Scientist: The target is a transposase family protein from Phaeodactylibacter: MDYRTITSKRQFKDATSYNKADFLKLLKDYEDTYFDKYGKSYEKYIEENVLEIPKLKTLGDALFFVLFKLKNDMIWGSFGLVFNMSESAAHRNFELFLSLLEETLDKKK

The starting nanobody, numbered sequentially along its chain, is: QVQLQESGGGLVQSGGSLRLSCAASRNINILVRMGWYRQAPGNQRELVASISKGGYTRYVDSVKGRFTISRDIAENTVYLQMNSLNPEDTAVYYCKGFQIRGFTLDEYWGKGTQVTVSS

Predicted structure:
């Protein structure tokens, strides 16, 4: 599922709990937190370190993925199916990118 | 607002076991992480164990292999099973939860339950 293709304001808020403007603002903070933590962008990390392009290609995709699970509370198998990954990959990605979101929100204090 | 209430504390002999419960006033699925903290007299409150919404657990080294955190979504409850207790585990145990709300990470604490381990 690609958040960039969602043009309905209602659908975007139903998927994430955020309107698109607030999502993009949060995404900027999320990207900054990643860079502060790892010294490079997520996309640069993938380019340098990953042999196969991951399902979550950008931090925007990762943030949407996390917020989608939080809003919709879909069972893990279905959640993985929606994002074209195994249930185990969905668990691992969710923990990784939830932790980044928690750091992002804690940092804004 | 989420209210958290601990129970299951008490007095137990060294080597014994206790199971702490933390009941939430709302569906615990809105909490992205829950955990147990403890505070012994004269010390700062410290993390004991946590569990994320994704099911990932973390433990402080001193309780690994002895304590198990778990949750039961149907009962709106998080548990801490404490085995092989020793007097150094004596503390007030607090339940904590985190909720993401817009641009904030909100914290909720229980009032605490006393655990006393006699030698």
């Amino acid at each position: 599922m690609d958040y960039r293709t969602i043009t309905s304001k209602r659908q975007f808020k139903d998927a994430t709990s955020y309107n698109k403007a607030d999502f993009l603002k949060l995404l900027k903070d999320y990207e900054d937190t990643y860079f502060d933590k790892y010294g490079k962008s997520y996309e640069k990390y993938i380019e340098e370190n990953v042999l196969e392009i991951p399902k979550l290609k950008t931090l925007g995709d990762a943030l949407f993925f996390v917020l989608f699970k939080l809003k919709n509370d879909m069972i893990w198998g279905s959640f993985g199916l929606v994002f074209n990954m195994s249930e185990s990959a969905a668990h691992r990605n969710f923990e990784l990118f939830l932790s980044l979101l928690e750091e992002t929100l804690d940092k804004k204090k | 607002q989420v209210q958290l209430q601990e129970s299951g504390g008490g007095l137990v002999q060294s080597g014994g076991s206790l199971r702490l419960s933390c009941a939430a006033s709302r569906n615990i699925n809105i909490l992205v992480r829950m955990g147990w903290y403890r505070q012994a007299p004269g010390n700062q409150r410290e993390l004991v164990a946590s569990i994320s919404k994704g099911g990932y657990t973390r433990y402080v080294d001193s309780v690994k292999g002895r304590f198990t955190i778990s949750r039961d979504i149907a009962e709106n409850t998080v548990y801490l099973q404490m085995n092989s207790l020793n007097p150094e585990d004596t503390a007030v145990y607090y339940c904590k939860g985190f909720q993401i709300r817009g641009f904030t990470l909100d914290e909720y604490w229980g009032k605490g339950t006393q655990v006393t381990v006699s030698s």

All structures and outcomes here come from computation, not from experiment.

What does Arg33Lys do in the binder's CDR1?

Colleague: It is predicted to impair binding severely. Arg33 forms salt bridges with the target's Glu95 and Glu102, whereas the lysine variant cannot be placed reliably on the target. The charge is unchanged, so arginine's reach and broad hydrogen-bonding group probably matter.

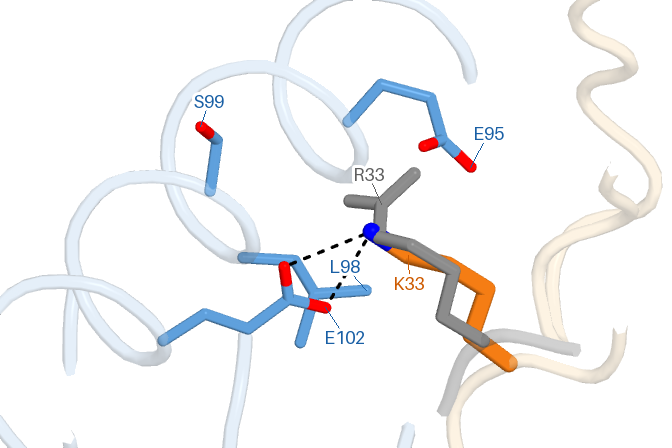
Arg33Lys beside target Glu95, Leu98, Ser99 and Glu102, with the old side chain gray, the new one orange and target residues blue. Here and below, any dashes link polar atoms that lie close in one sampled model; the discussion ignores those that don't recur across predictions.

Scientist: What about Tyr56Lys in CDR2?

Colleague: The modelled interaction gets much weaker. Tyrosine rests against target Glu95, and with lysine no dependable binding mode emerges. A nearby glutamate might seem to invite a positive charge, but the target's Arg92 is also close and may repel it.

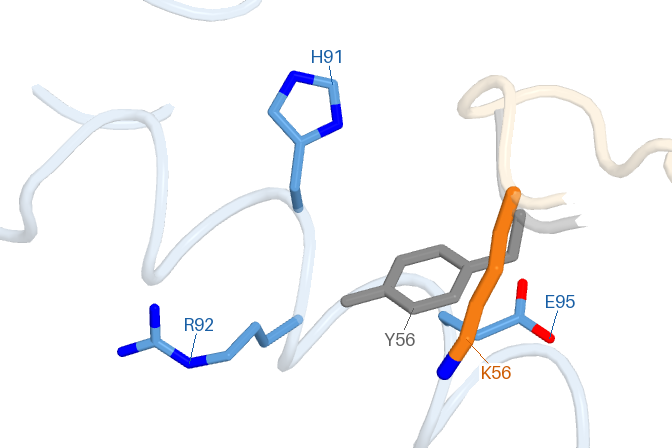
Tyr56Lys overlaid on the earlier design's pose, near target His91, Arg92 and Glu95.

Scientist: And Tyr56Phe at the same position?

Colleague: Predicted binding is essentially unchanged. Phenylalanine lies against target Glu95 just as tyrosine does, suggesting that the hydroxyl adds little. The starting design remains the current lead.

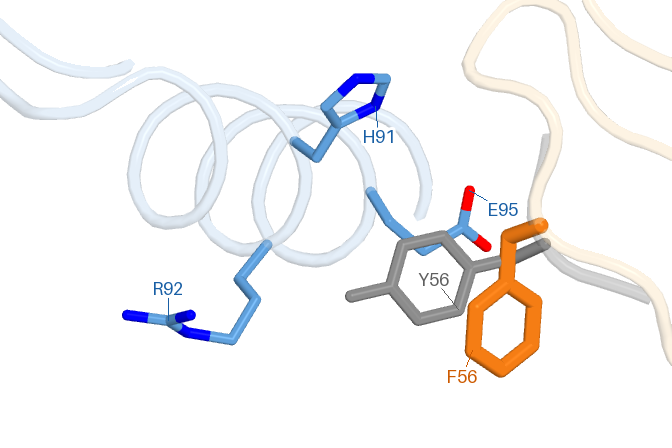
Tyr56Phe with target His91, Arg92 and Glu95.

Scientist: How does Asn29Ser + Val32His + Gln99Arg fare?

Colleague: It is far inferior by the score. In CDR1, Asn29 only grazes target Asp73, while Val32 nestles against Leu70, Leu98 and Glu102. Gln99 in CDR3 has no consistent partner. The variant has no trustworthy placement. A larger, polar histidine may suit those leucines poorly, but the three edits are not separated.

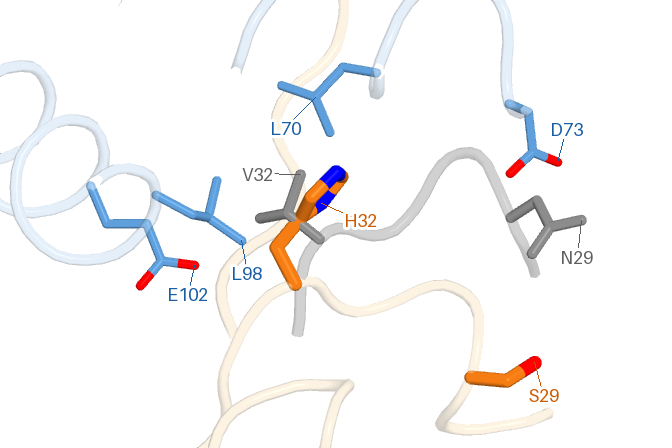
Val32His and Asn29Ser near target Leu70, Asp73, Leu98 and Glu102.

Scientist: What happens with Val32Lys + Phe103Lys + Glu107Gln?

Colleague: The modelled interaction weakens sharply. In CDR3, Phe103 normally covers target Asp22, Lys25 and Leu26, and Glu107 just brushes Lys109. With lysines replacing both Val32 and Phe103, no convincing complex forms. Putting charges at two hydrophobic contacts is a plausible cause.

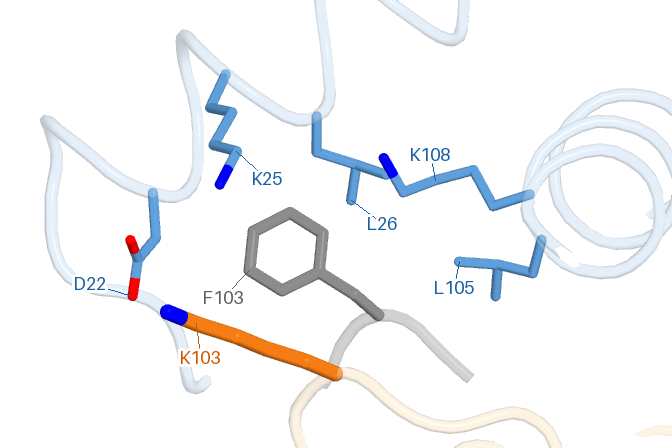
Phe103Lys from this variant, overlaid on the earlier pose near target Asp22, Lys25 and Leu26.

Scientist: What does Ile100Val do in CDR3?

Colleague: It is predicted to impair binding greatly. Ile100 fits against the target's helical Leu101 and Leu105, and with valine the binder's position becomes uncertain. Valine is also hydrophobic and branched but has one carbon fewer, so this patch seems to need isoleucine's full reach.

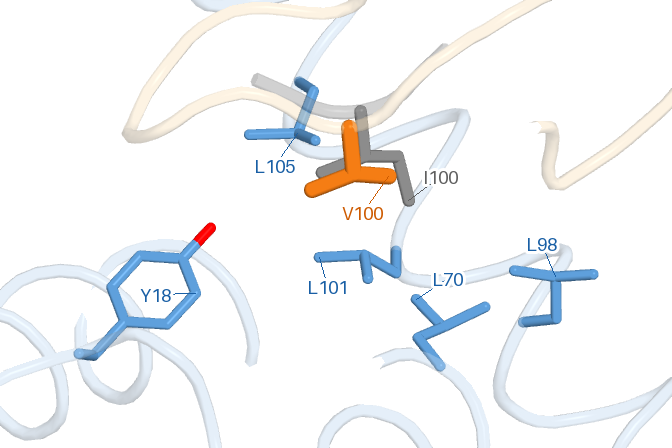
Ile100Val among target Tyr18, Leu70, Leu98, Leu101 and Leu105.

Scientist: And Phe103Lys on its own?

Colleague: That variant is far inferior by the score. The ring that lies across target Asp22, Lys25 and Leu26 is gone, and no reliable arrangement remains. Flexible, charged lysine presumably cannot replace that broad nonpolar surface. This edit could account for the earlier triple variant's result, though that does not clear Val32Lys.

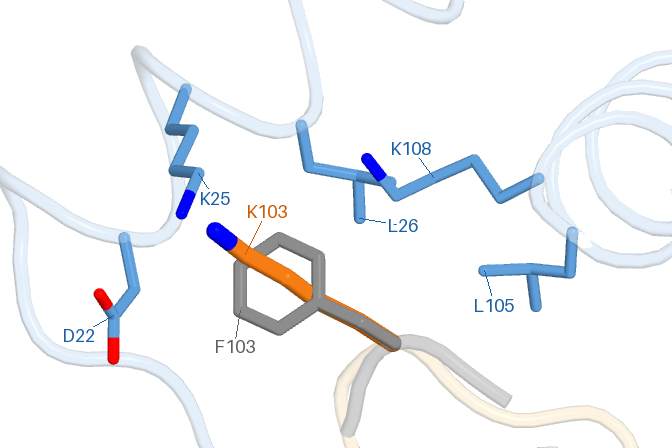
Phe103Lys alone, overlaid on the earlier pose near target Asp22, Lys25 and Leu26.

Scientist: What about Asn29Asp in CDR1?

Colleague: The modelled interaction gets weaker. Neutral asparagine only skims Asp73 in a target loop, while aspartate puts a second negative charge beside it. Repulsion is the likely cost, even at the edge of the interface.

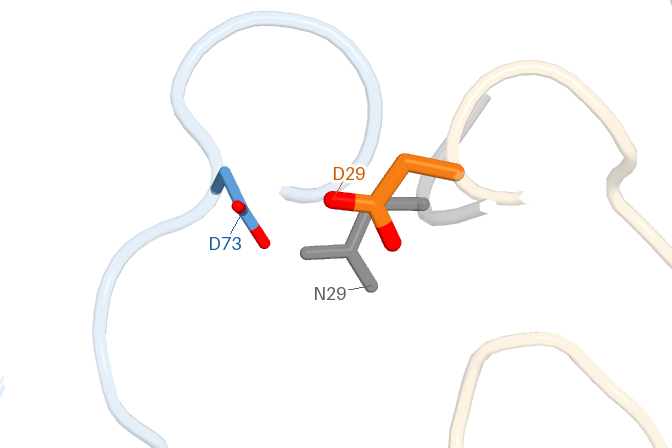
Asn29Asp beside target Asp73.

Scientist: How does Ser52Leu in CDR2 compare?

Colleague: It is predicted to improve binding, and this variant becomes the current lead. Serine hydrogen-bonds to target Glu95, whereas leucine settles against Phe94, Glu95 and Leu98. Covering this largely nonpolar stretch of helix seems worth more than the lost bond.

Its neighbours gain too: Lys53 hydrogen-bonds to the backbone of target Leu70, the Gly54 backbone bonds to target Trp76, and Tyr56 meets target His91. Binder Val32 loses its contact with Glu102.

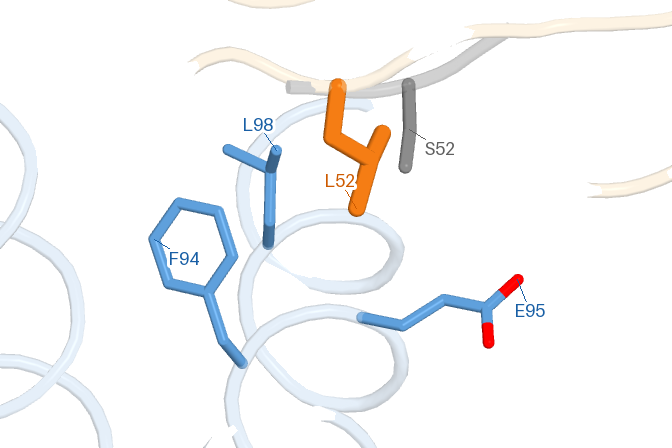
Ser52Leu with target Phe94, Glu95 and Leu98.

Scientist: With Leu52 carried forward, what does Asn29Tyr + Phe98Pro + Gly102Pro do?

Colleague: It makes the modelled interaction much weaker. Binder Asn29 and Phe98 have only glancing contacts with target Asp73 and Glu102, but the Gly102 backbone hydrogen-bonds to target Tyr18. The variant finds no dependable binding mode. Two prolines could distort CDR3, although no single edit can be blamed.

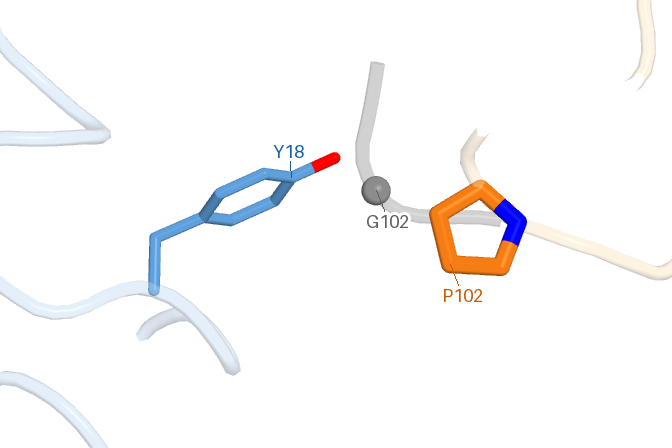
Gly102Pro overlaid on the earlier pose beside target Tyr18.

Scientist: And Arg33Asn + Tyr56Gln + Leu105Trp?

Colleague: By the score, it is greatly inferior. In the current lead, Arg33 bonds to target Ser99 and pairs with Glu102, Tyr56 rests on His91 and Glu95, and the binder's Leu105 meets the target's Glu102 and Leu105. The variant cannot be positioned with confidence. Losing the salt bridge and adding a bulky tryptophan may both contribute.

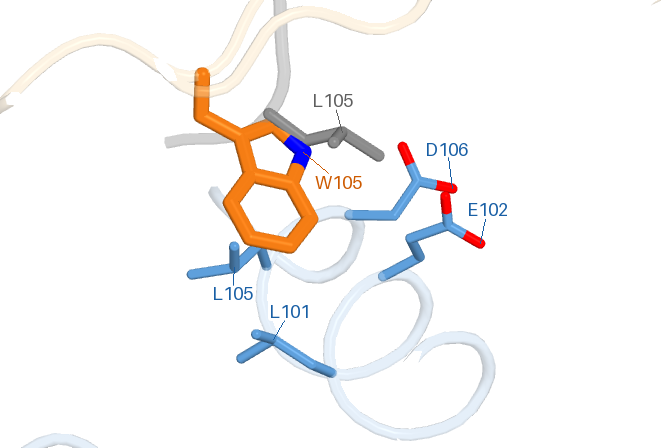
Binder Leu105Trp overlaid on the earlier pose near target Leu101, Glu102, Leu105 and Asp106.

Scientist: What is the effect of Gly54Asp in CDR2?

Colleague: It is predicted to impair binding substantially. Glycine's backbone hydrogen-bonds to target Trp76, and with aspartate the complex is poorly defined. There may be no room for a charged side chain, or the loop may need glycine's backbone flexibility.

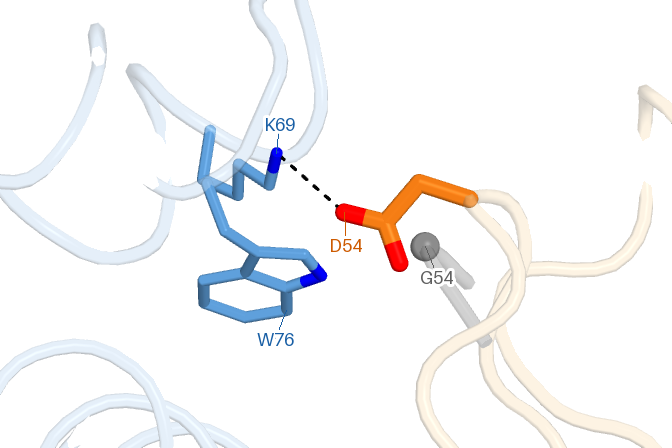
Gly54Asp near target Lys69 and Trp76.

Scientist: How about Leu31Phe + Phe98Thr + Glu107Thr?

Colleague: The modelled interaction gets stronger, so all three edits join Leu52 in the current lead. Binder Thr98 hydrogen-bonds to target Glu102, which phenylalanine hardly reaches. Glu107 sits near the like charge of target Asp106, while neutral Thr107 merely brushes Lys109. Both changes plausibly suit this acidic stretch of helix. Position 31 in CDR1 has no stable target contact either way, but no edit is isolated, so the credit stays with the set.

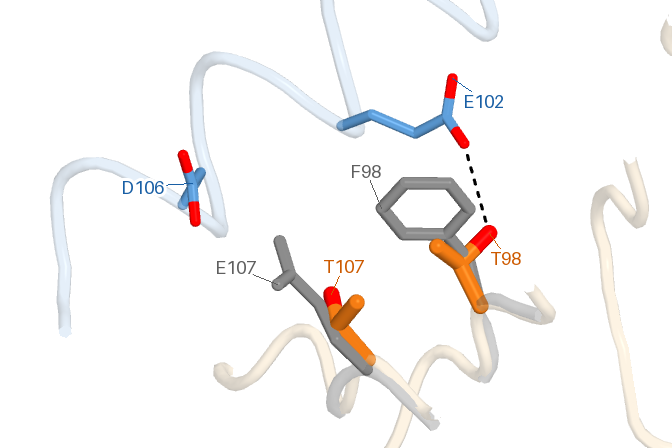
Phe98Thr and Glu107Thr with target Glu102 and Asp106.

Scientist: What does Arg33Tyr do on that background?

Colleague: It is far inferior by the score. Arginine supplies a hydrogen bond to target Ser99 and a salt bridge to Glu102, and the tyrosine variant has no credible placement. Together with the lysine result, this suggests that the site needs arginine's combination of charge and shape.

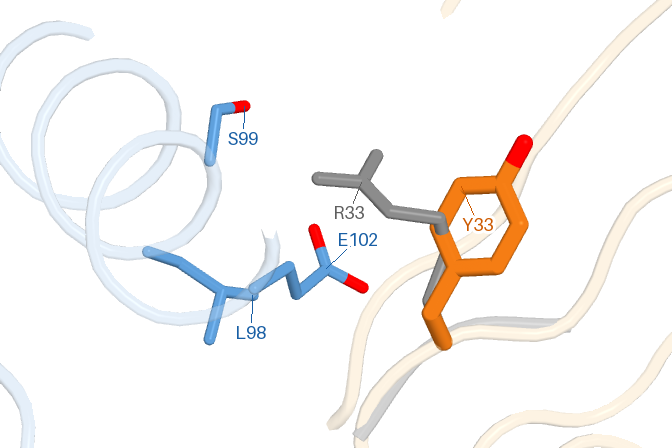
Arg33Tyr overlaid on the earlier pose near target Leu98, Ser99 and Glu102.

Scientist: And Val32Met + Lys53Phe + Gly55Leu?

Colleague: Together they are predicted to impair binding severely. Met32 keeps target Leu70 and Leu98 and adds Glu102. Phe53 touches target Lys69, Leu70 and Phe94 but lacks lysine's hydrogen bond to the Leu70 backbone. Leu55 loses glycine's faint contact with target Trp76, and Gly54's bond to that residue disappears. The extra packing apparently cannot make up for the two lost hydrogen bonds.

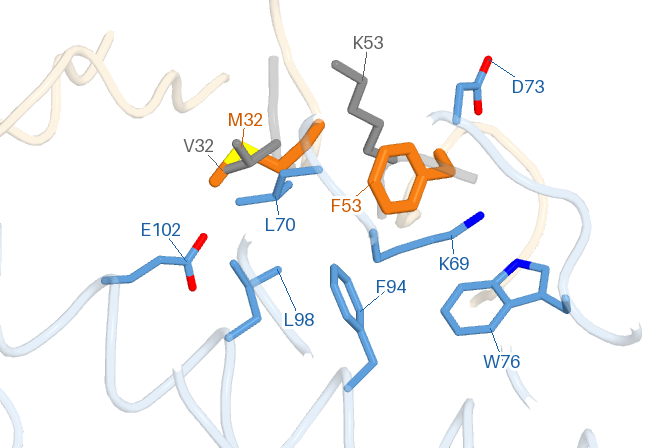
Lys53Phe and Val32Met near target Lys69, Leu70, Trp76, Phe94, Leu98 and Glu102.

Scientist: What about Leu105Asn in the binder's CDR3?

Colleague: The modelled interaction becomes weaker. Asparagine keeps the contact with target Leu105 and the backbone hydrogen bond to Lys109, but no longer meets Glu102. Binder Val32 and Leu52 also lose target Leu98, and Lys53 stops resting against Leu70. The leucine may therefore help seat the whole binder.

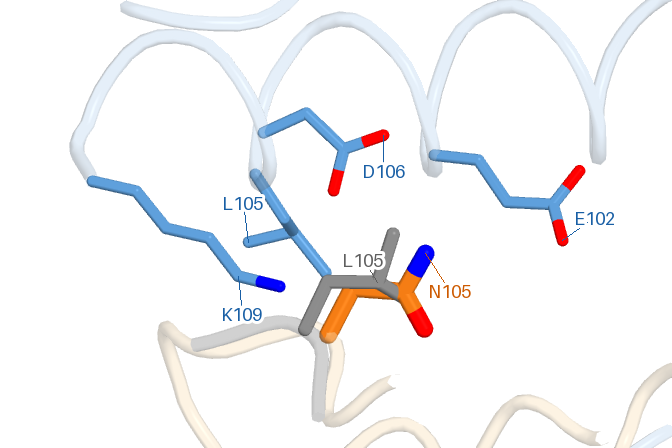
Binder Leu105Asn with target Glu102, Leu105, Asp106 and Lys109.

Scientist: How does Tyr56Asn fare?

Colleague: It is about level by the score, and the current lead stays. Tyrosine lies against target Trp76, His91 and Glu95, while asparagine hydrogen-bonds to the His91 backbone. Binder Leu105 also loses its backbone bond to Lys109. The new bond may offset these losses, so a ring appears optional here.

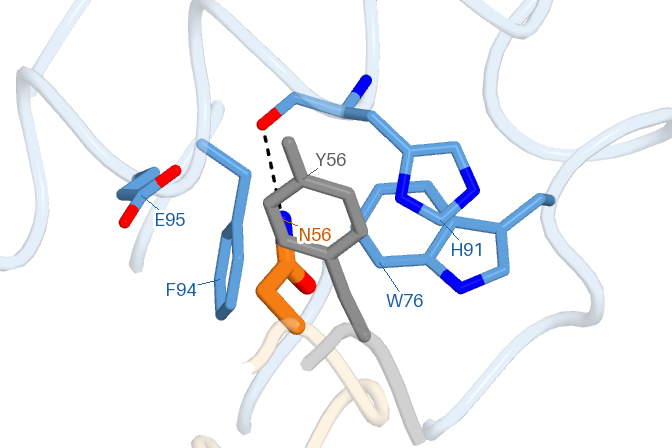
Tyr56Asn with target Trp76, His91, Phe94 and Glu95.

Scientist: What happens with Asn29Ser + Leu52Tyr + Asp106Ser?

Colleague: Predicted binding hardly changes, and the edits are not kept. Tyr52 covers target Phe94, Glu95 and Leu98 as leucine does, while the serines give up marginal contacts with target Asp73 and Lys109. Binder Lys53 gains contact with Asp73 but loses its bond to Leu70, Arg33 loses its bond to Ser99, and Tyr56 leaves Glu95. The contacts do not clearly explain why these losses cost so little.

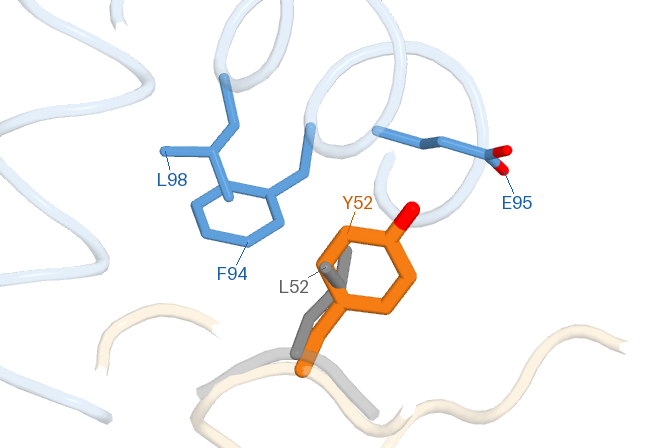
Leu52Tyr with target Phe94, Glu95 and Leu98.

Scientist: Which design is best overall?

Colleague: The one carrying Leu31Phe + Ser52Leu + Phe98Thr + Glu107Thr. It is far superior to the start by the score, and its interface is predicted with confidence. Its sequence is: QVQLQESGGGLVQSGGSLRLSCAASRNINIFVRMGWYRQAPGNQRELVASILKGGYTRYVDSVKGRFTISRDIAENTVYLQMNSLNPEDTAVYYCKGTQIRGFTLDTYWGKGTQVTVSS

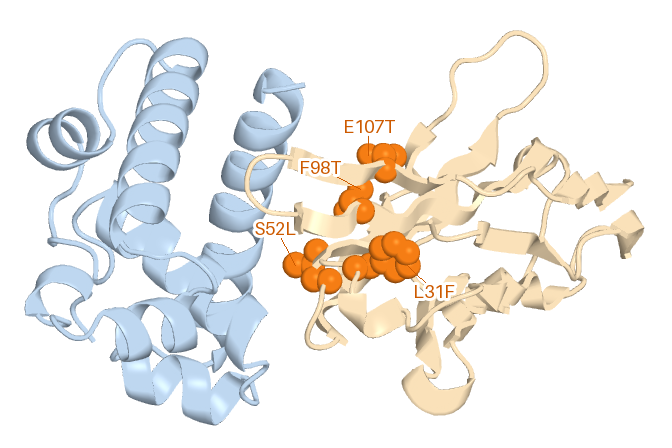
The final complex, with the target pale blue, the binder pale orange and side chains that differ from the start as orange spheres.

Scientist: So what does this target want from a binder?

Colleague: The predictions favor nonpolar side chains along its helices. Binder Val32 sits on target Leu70 and Leu98, Ile100 on Leu101 and Leu105, and Phe103 on Asp22, Lys25 and Leu26. The binder's own Leu105 covers target Glu102 and Leu105. Position 52 favors a side chain large enough to cover target Phe94 and Leu98: leucine, or possibly tyrosine, which is seen only alongside other edits.

They also favor polar partners for the target's glutamates, with Arg33 and Thr98 at Glu102 and the unvaried Arg58 at Glu95. Binder Lys53, Gly54 and Gly102 add hydrogen bonds to target Leu70, Trp76 and Tyr18. Position 56 accepts tyrosine, phenylalanine or asparagine.

In the binder, the predictions argue against replacing Arg33, even with lysine, shortening Ile100, or putting lysine at 56 or 103, aspartate at 54 or asparagine at 105. They also favor keeping negative charge away from target Asp73, and probably from target Asp106.